# A nanobody on the surface of elongation factor 1-beta

The surface this nanobody covers on archaeal elongation factor 1-beta is made of strands and their adjoining loops. It mixes hydrophobic side chains, including a phenylalanine in one loop, with several acidic residues and a lysine.

Target sequence: MGEVVASLKLLPAEADTDLEALKKKLAETLPSEVRIYKFEEEPIAFGLKALIAHLVLPEDQTGKMEEVEEAVKKVEGVGEVEVLMVRRF

Starting nanobody: QLQLVESGGGLVQAGGSLRLSCTASGSVNTWGWFRQGPGKEREFVAVILLRTGLIYYVDSVKGRFTISRDNAKNTLYLQMNSLKSEDTAVYYCAARRYPDIPEQYWGKGTRVTVSS

The two are predicted to dock like this:
């Protein structure tokens, strides 16, 4: 039926976290029905950057958003996860 | 405008310790320390993301430097132990007030000299 875009802000676990490696690990870890629409990098301060992942997932699957958040939190290199927005695609 | 005032710099022998202080005139969201050694570019030392409590250090100071704060005094500390000559630099306090606003504020710096 419909899809939603979830925008997640990922804070690195370490100052030297390789954001390109992080993007690759996210692509390998996310559930198969979730696709990555795009990535953005956001300066946090002082050269340190957060990774913003815009994910497309099916609307109306119970627990899917929680499953995605937990999967993202477990990726090596992710320190914290913040949901920025969820909107219909 | 946010003001940041550093203190605690000085001359210390290698192996010694110093504690730097930075007092902010208002609320901050991201707060940390940078340094600039002779003939070098300014480099990241340590930062705390206050909303999450995450603390980041440059590898060369891990295990030797510790960032901490006193909320009542609106003051950030950098405890520097086991100092080495390569730690000689002007140390700058730096902060951002809001997570979605890129403006960064810097102190005037405090000089640390580590003699061998």
């Amino acid at each position: 039926m419909g899809e939603v875009v979830a925008s997640l802000k990922l804070l690195p676990a370490e100052a030297d976290t390789d954001l390109e490696a992080l993007k690759k690990k996210l692509a390998e870890t996310l559930p198969s029905e979730v696709r990555i629409y795009k990535f953005e990098e956001e300066p946090i301060a002082f050269g340190l950057k957060a990774l913003i992942a815009h994910l497309v997932l099916p609307e109306d699957q119970t627990g899917k958003m929680e499953e995605v958040e937990e999967a993202v939190k477990k990726v090596e290199g992710v320190g914290e996860v913040e949901v920025l927005m969820v909107r219909r695609f | 405008q946010l003001q940041l005032v550093e203190s605690g710099g000085g001359l210390v022998q290698a192996g010694g310790s110093l504690r730097l202080s930075c007092t902010a005139s208002g609320s901050v969201n991201t707060w940390g320390w940078f340094r600039q050694g002779p003939g070098k570019e300014r480099e990241f030392v340590a930062v705390i993301l206050l909303r999450t409590g995450l603390i980041y250090y440059v590898d060369s100071v891990k295990g030797r430097f510790t960032i901490s704060r006193d909320n009542a005094k609106n003051t950030l500390y950098l405890q520097m132990n086991s100092l080495k000559s390569e730690d000689t630099a002007v140390y700058y306090c730096a902060a951002r007030r809001y997570p979605d606003i890129p403006e960064q504020y810097w102190g005037k710096g405090t000089r640390v000299t580590v003699s061998s």

Numbering runs sequentially along each chain, without an antibody scheme, and every replacement is in the binder. All structures and binding outcomes here are computed, not measured.

## The binder's first and second loop regions

The first mutant has phenylalanine in place of Tyr56, whose contacts are unknown because the starting design cannot be placed reliably on the target. It is predicted to associate less readily than the start. Its placement is also uncertain, so contacts offer no explanation.

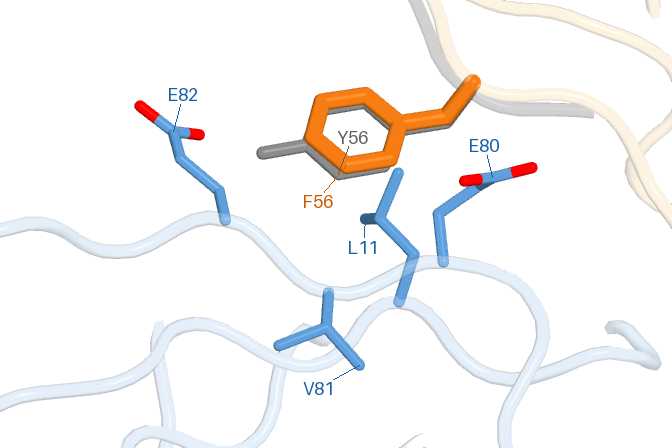
Phenylalanine (orange) in place of Tyr56 (gray), with target Leu11, Glu80 and Glu82 (blue), the old binder overlaid on the new pose. The close-ups each come from a single predicted structure, whose polar contacts are dashed; the text counts only contacts that most of the models share.

Introduce glutamate in place of Thr30 and isoleucine in place of both Arg51 and Tyr56, again in the starting design, and you get a predicted decline in binding. There is still no dependable pose to interpret.

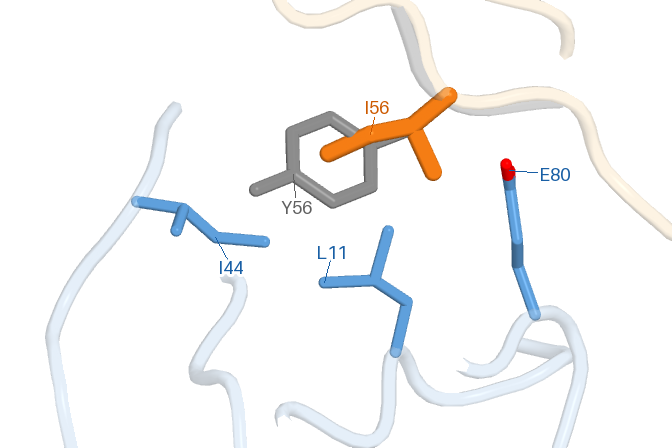
Isoleucine in place of Tyr56, with target Leu11, Ile44 and Glu80, the old binder overlaid on the new pose.

With valine alone in place of Thr30, the binder is predicted to outperform the start. It now takes a definite pose, with Val30 against the target's Ala45 and Phe46. Exchanging a hydroxyl for a methyl probably suits these nonpolar neighbours. This becomes the best design so far.

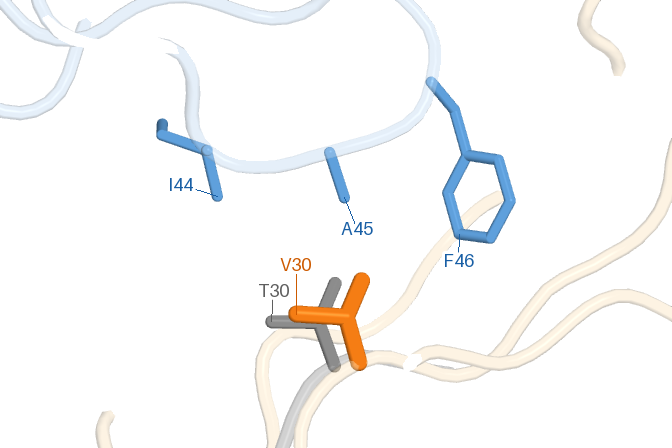
Valine in place of Thr30, with target Ile44, Ala45 and Phe46.

Next comes valine in place of Tyr56, which hydrogen-bonds to the backbone of the target's Pro12 and lies against its Pro12, Glu14, Ala15 and Leu48. The mutant is expected to associate far less readily than the best design so far. The pose becomes uncertain, perhaps because valine cannot span the surface the ring covers.

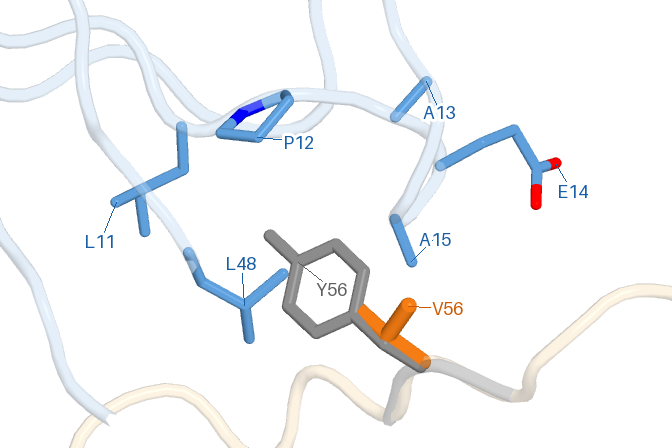
Valine in place of Tyr56, overlaid on the earlier pose, with target Pro12, Glu14, Ala15 and Leu48.

The binder's Leu49 rests on target Ile44, while its Arg51 forms a salt bridge with target Glu82. Put glycine in place of both, with phenylalanine in place of Tyr56, and predicted binding falls steeply. No reliable pose remains. Lost side-chain contacts and a looser backbone could both contribute.

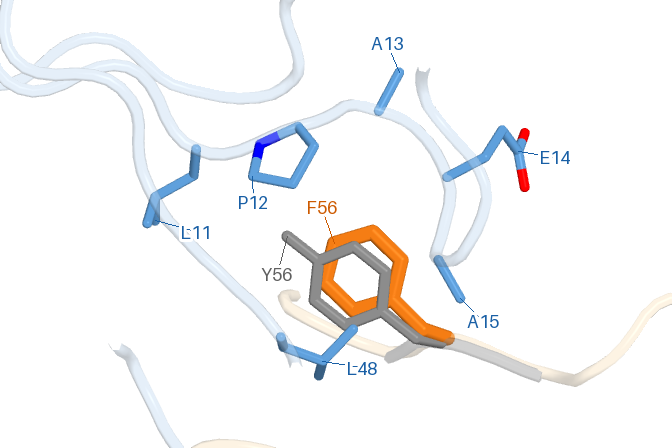
Phenylalanine in place of Tyr56, overlaid on the earlier pose, with target Pro12, Glu14, Ala15 and Leu48.

## Around the target's Phe46 and Pro12

The binder's Gln104 touches target Phe46 and hydrogen-bonds to its backbone. With glutamate in place of Gln104, the modelled binder outperforms the best design so far. Glu104 keeps the packing but loses the hydrogen bond, and binder Tyr56 gains contact with target Ala13. These changes do not clearly explain the gain. Glu104 is carried forward.

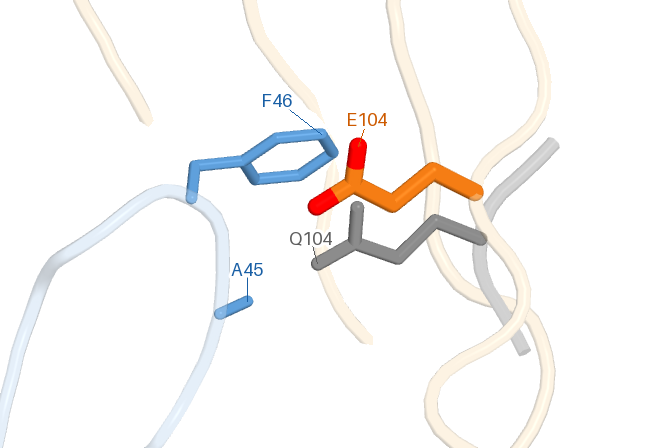
Glutamate in place of Gln104, with target Ala45 and Phe46.

Now take tyrosine in place of both Thr52 and Arg96, with phenylalanine in place of Tyr56. Thr52 grazes target Leu11, while Arg96 lies on target Ala45 and Phe46 and hydrogen-bonds to the backbone of target Ile44. The mutant is predicted to associate about as readily as the best design so far and is not kept. Hydrogen bonds to the target's Pro12 and Ile44 disappear, but Tyr52 bonds to target Glu82 and Tyr96 to the backbone of target Phe46, so gains may offset losses.

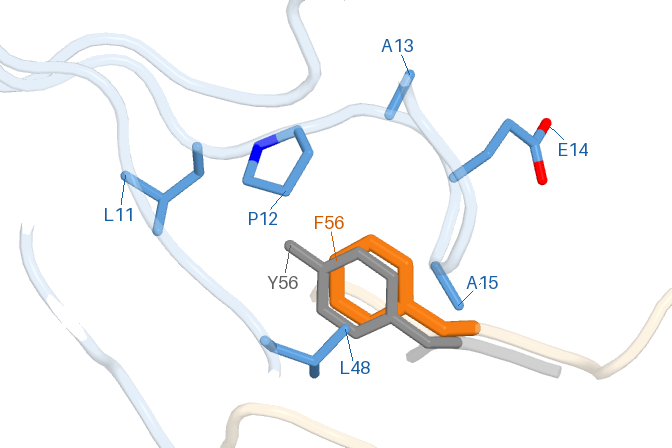
Phenylalanine in place of Tyr56, with target Pro12 through Ala15 and Leu48.

Introduce methionine in place of Tyr56, which covers target Pro12 through Ala15 and Leu48, and you get a large decline in computed binding. The binder loses its well-defined placement, suggesting that a flexible hydrophobic chain is a poor substitute for the ring.

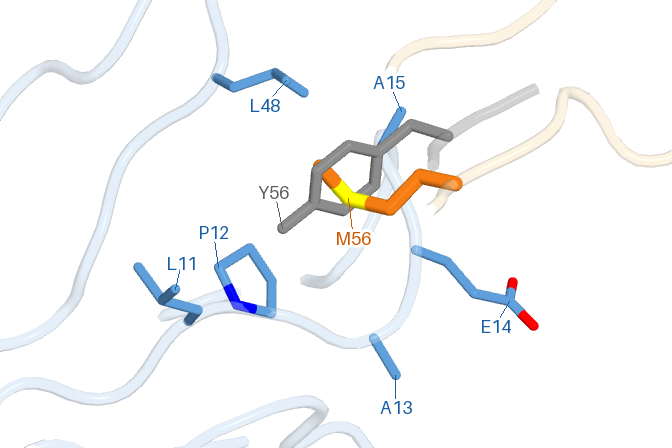
Methionine in place of Tyr56, with target Pro12 through Ala15 and Leu48.

Another mutant combines valine in place of Leu54, which contacts target Leu11 and Glu80, with isoleucine in place of Tyr56 and asparagine in place of Arg96. It is predicted to underperform the best design so far by a wide margin. Val54 retains both partners, but Ile56 and Asn96 only skim the target. Thinner packing at two sites is a likely cause.

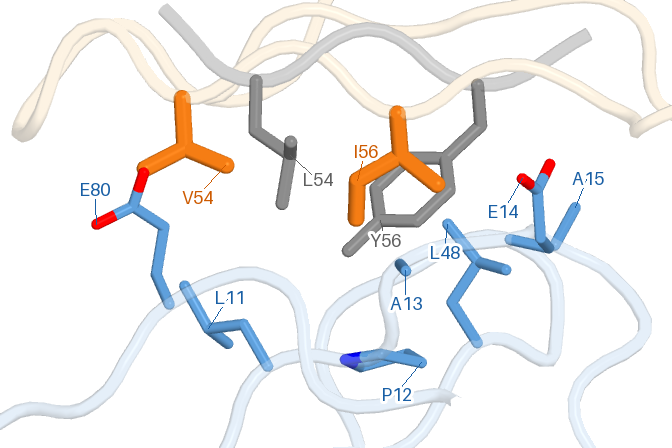
Isoleucine in place of Tyr56 and valine in place of Leu54, with target Leu11, Pro12, Ala13 and Glu80.

Consider valine in place of Ala95, tyrosine in place of Arg96 and methionine in place of Glu104. All three old residues meet target Phe46, Ala95 only faintly. The modelled mutant associates less readily than the best design so far. The hydrogen bond to target Ile44 goes, and binder Trp106 leaves target Phe46 as binder Val47 reaches it. The rearranged packing may fit less well.

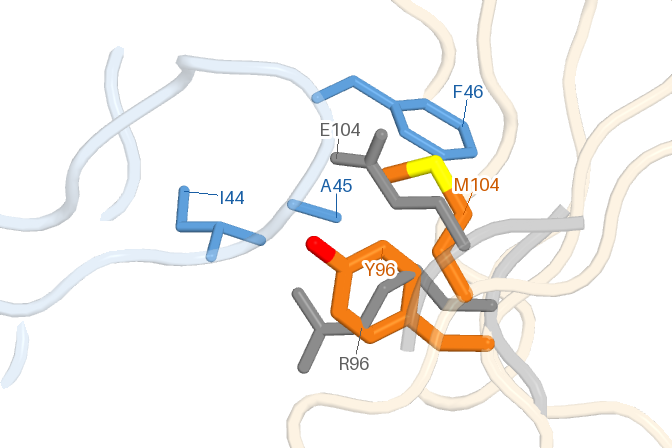
Tyrosine in place of Arg96 and methionine in place of Glu104, with target Ile44, Ala45 and Phe46.

## The target's acidic strand and the binder's third loop

Put valine in place of both Thr52 and Arg96 and arginine in place of Leu54, the neighbour of target Leu11 and Glu80, and predicted binding improves. Arg54 forms a salt bridge with target Glu80 and hydrogen-bonds to the backbones of target Ala13 and Gly79. Val96 preserves packing against target Ala45 and Phe46, and Val52 just brushes target Leu11. The new polar contacts plausibly help, though no replacement is tested alone. All three are carried forward.

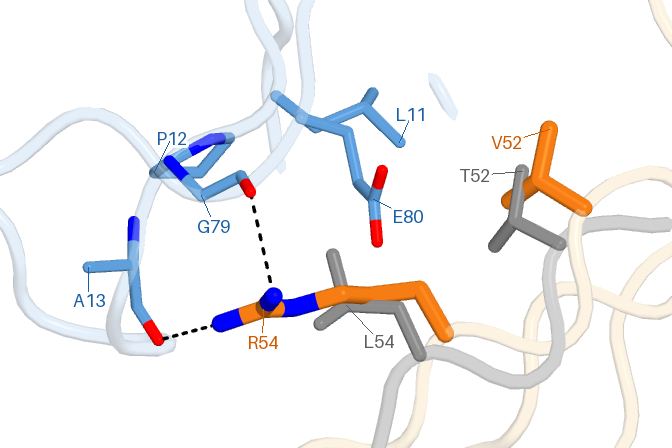
Arginine in place of Leu54 and valine in place of Thr52, with target Leu11, Ala13, Gly79 and Glu80.

With tyrosine in place of Pro102, which has no lasting target contact, the binder is expected to underperform the best design so far. Tyr102 lies against target Pro43 and bonds to its backbone, so the contacts do not explain the loss. Removing proline may change the loop's preferred shape.

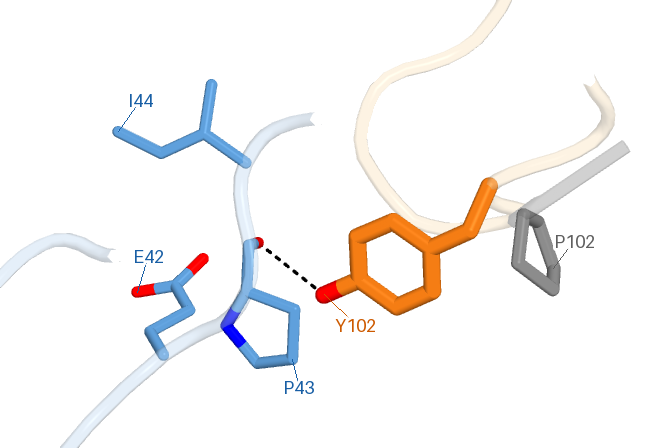
Tyrosine in place of Pro102, with target Glu42, Pro43 and Ile44.

The binder's Arg97 also lacks a consistent target partner. With threonine in its place, the mutant is predicted to associate about as readily as the best design so far, which stays unchanged. Threonine does not engage the target either, probably explaining the indifference.

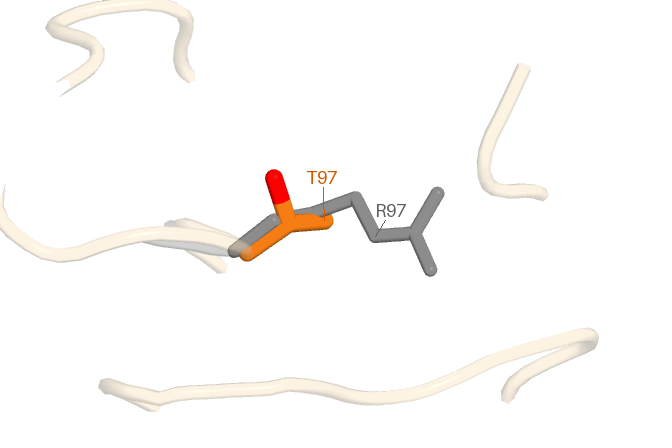
Threonine in place of Arg97, with no target residue near enough to draw.

Introduce proline in place of the lightly contacting Val52 and phenylalanine in place of the salt-bridging Arg54, and you get essentially no shift in predicted binding. Both new residues press against target Leu11 and Glu80, which may compensate for arginine's lost polar bonds. Neither is kept.

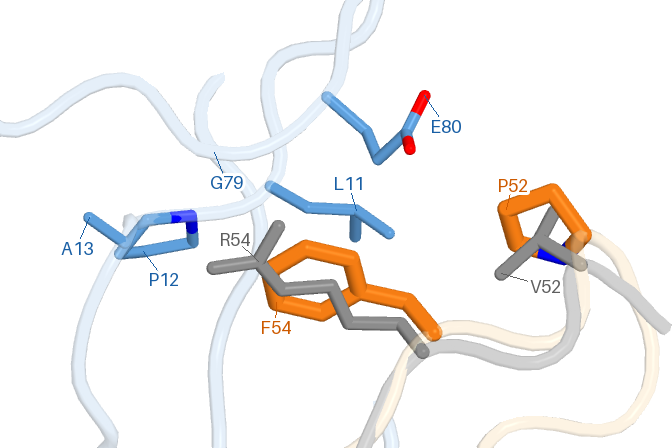
Phenylalanine in place of Arg54 and proline in place of Val52, with target Leu11, Gly79 and Glu80.

With phenylalanine in place of Ala95, which grazes target Phe46, the modelled binder performs like the best design so far. The larger side chain still hardly reaches that residue, suggesting that its bulk lies away from the interface. Alanine stays.

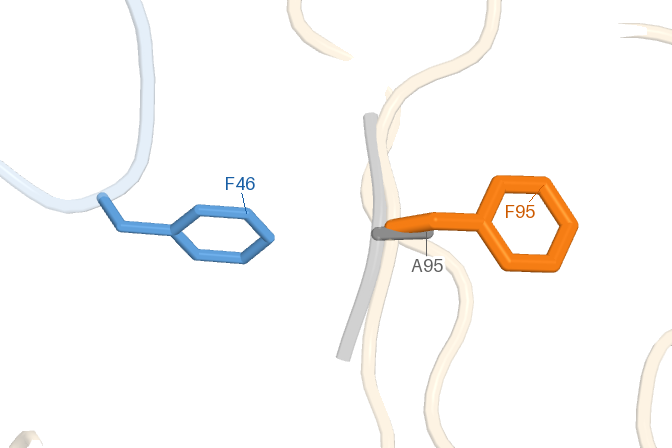
Phenylalanine in place of Ala95, with target Phe46.

Next is tyrosine in place of Arg51, which pairs with target Glu82 but sits near the target's positive Lys9. The mutant is predicted to associate less readily than the best design so far. Tyr51 only brushes target Leu11 and Ile44, so the salt bridge seems worth more than relief from the repulsion.

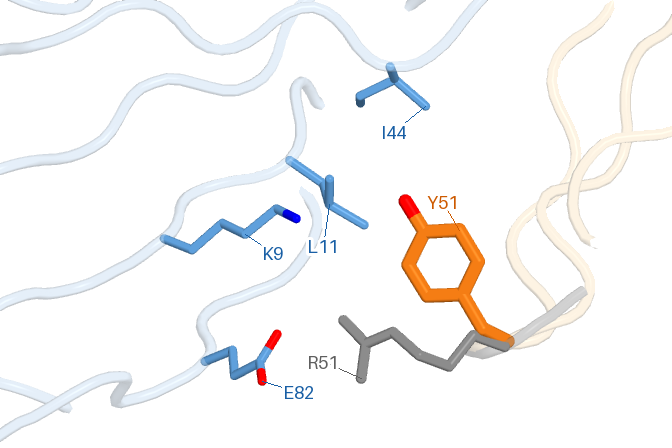
Tyrosine in place of Arg51, with target Lys9, Leu11, Ile44 and Glu82.

Put tryptophan in place of Glu104, which rests on target Phe46, and computed binding drops sharply. Trp104 meets target Ala45 instead, and binder Val30 loses both of its target partners. The bulky ring probably crowds out existing packing.

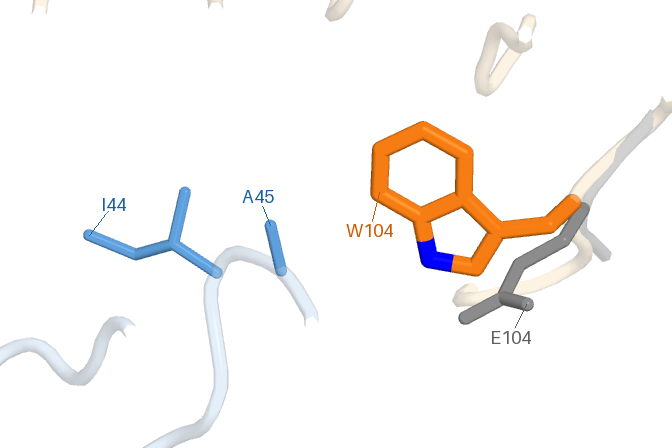
Tryptophan in place of Glu104, with target Ile44 and Ala45, the old binder overlaid on the new pose.

With proline in place of Ile101 and tyrosine in place of Pro102, two residues without stable target contacts, the binder is predicted to outperform the best design so far. Both new side chains lie against target Pro43, and binder Tyr98 gains a hydrogen bond to the backbone of target Ile44. Since Tyr102 alone is unfavorable, Pro101 appears to make the difference, perhaps by shaping the loop. Both are kept.

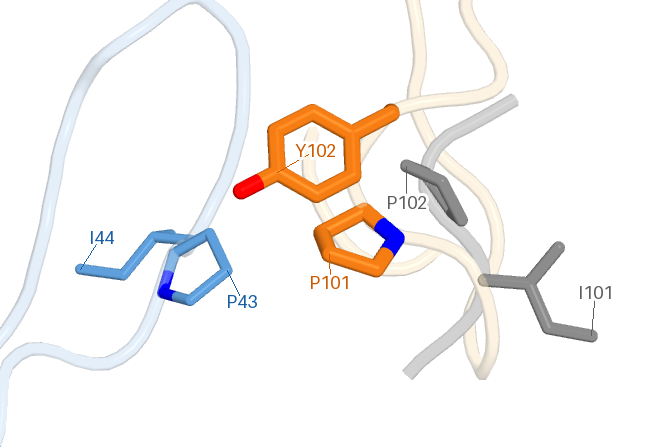
Proline in place of Ile101 and tyrosine in place of Pro102, with target Pro43 and Ile44, the old binder overlaid on the new pose.

## The whole interface

The best design overall carries Val30, Val52, Arg54, Val96, Pro101, Tyr102 and Glu104. It has a confidently modelled interface and is predicted to bind far better than the start.

Final sequence: QLQLVESGGGLVQAGGSLRLSCTASGSVNVWGWFRQGPGKEREFVAVILLRVGRIYYVDSVKGRFTISRDNAKNTLYLQMNSLKSEDTAVYYCAAVRYPDPYEEYWGKGTRVTVSS

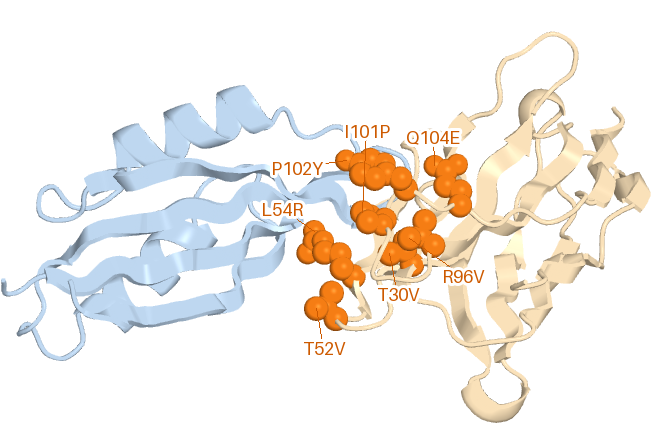
The final complex, with the target pale blue, the binder pale orange and side chains that differ from the start as orange spheres.

The predictions favor a snug, largely nonpolar surround for the target's Ala45 and Phe46. The binder supplies Val30 and Val96, supported by Phe34, Ala94, Glu104 and Trp106. Nearby, they favor binder Pro101 and Tyr102 together against target Pro43, with binder Tyr98 bonding to the target's backbone.

Across the target's Pro12 to Ala15, they favor an aromatic ring at binder position 56, preferably tyrosine. Facing target Glu82 and Glu80, they favor arginines at binder positions 51 and 54, although Phe54 paired with Pro52 does about as well. They argue against nonaromatic residues at binder position 56, giving up the Arg51 salt bridge, tryptophan at 104, and tyrosine at 102 without the neighbouring proline.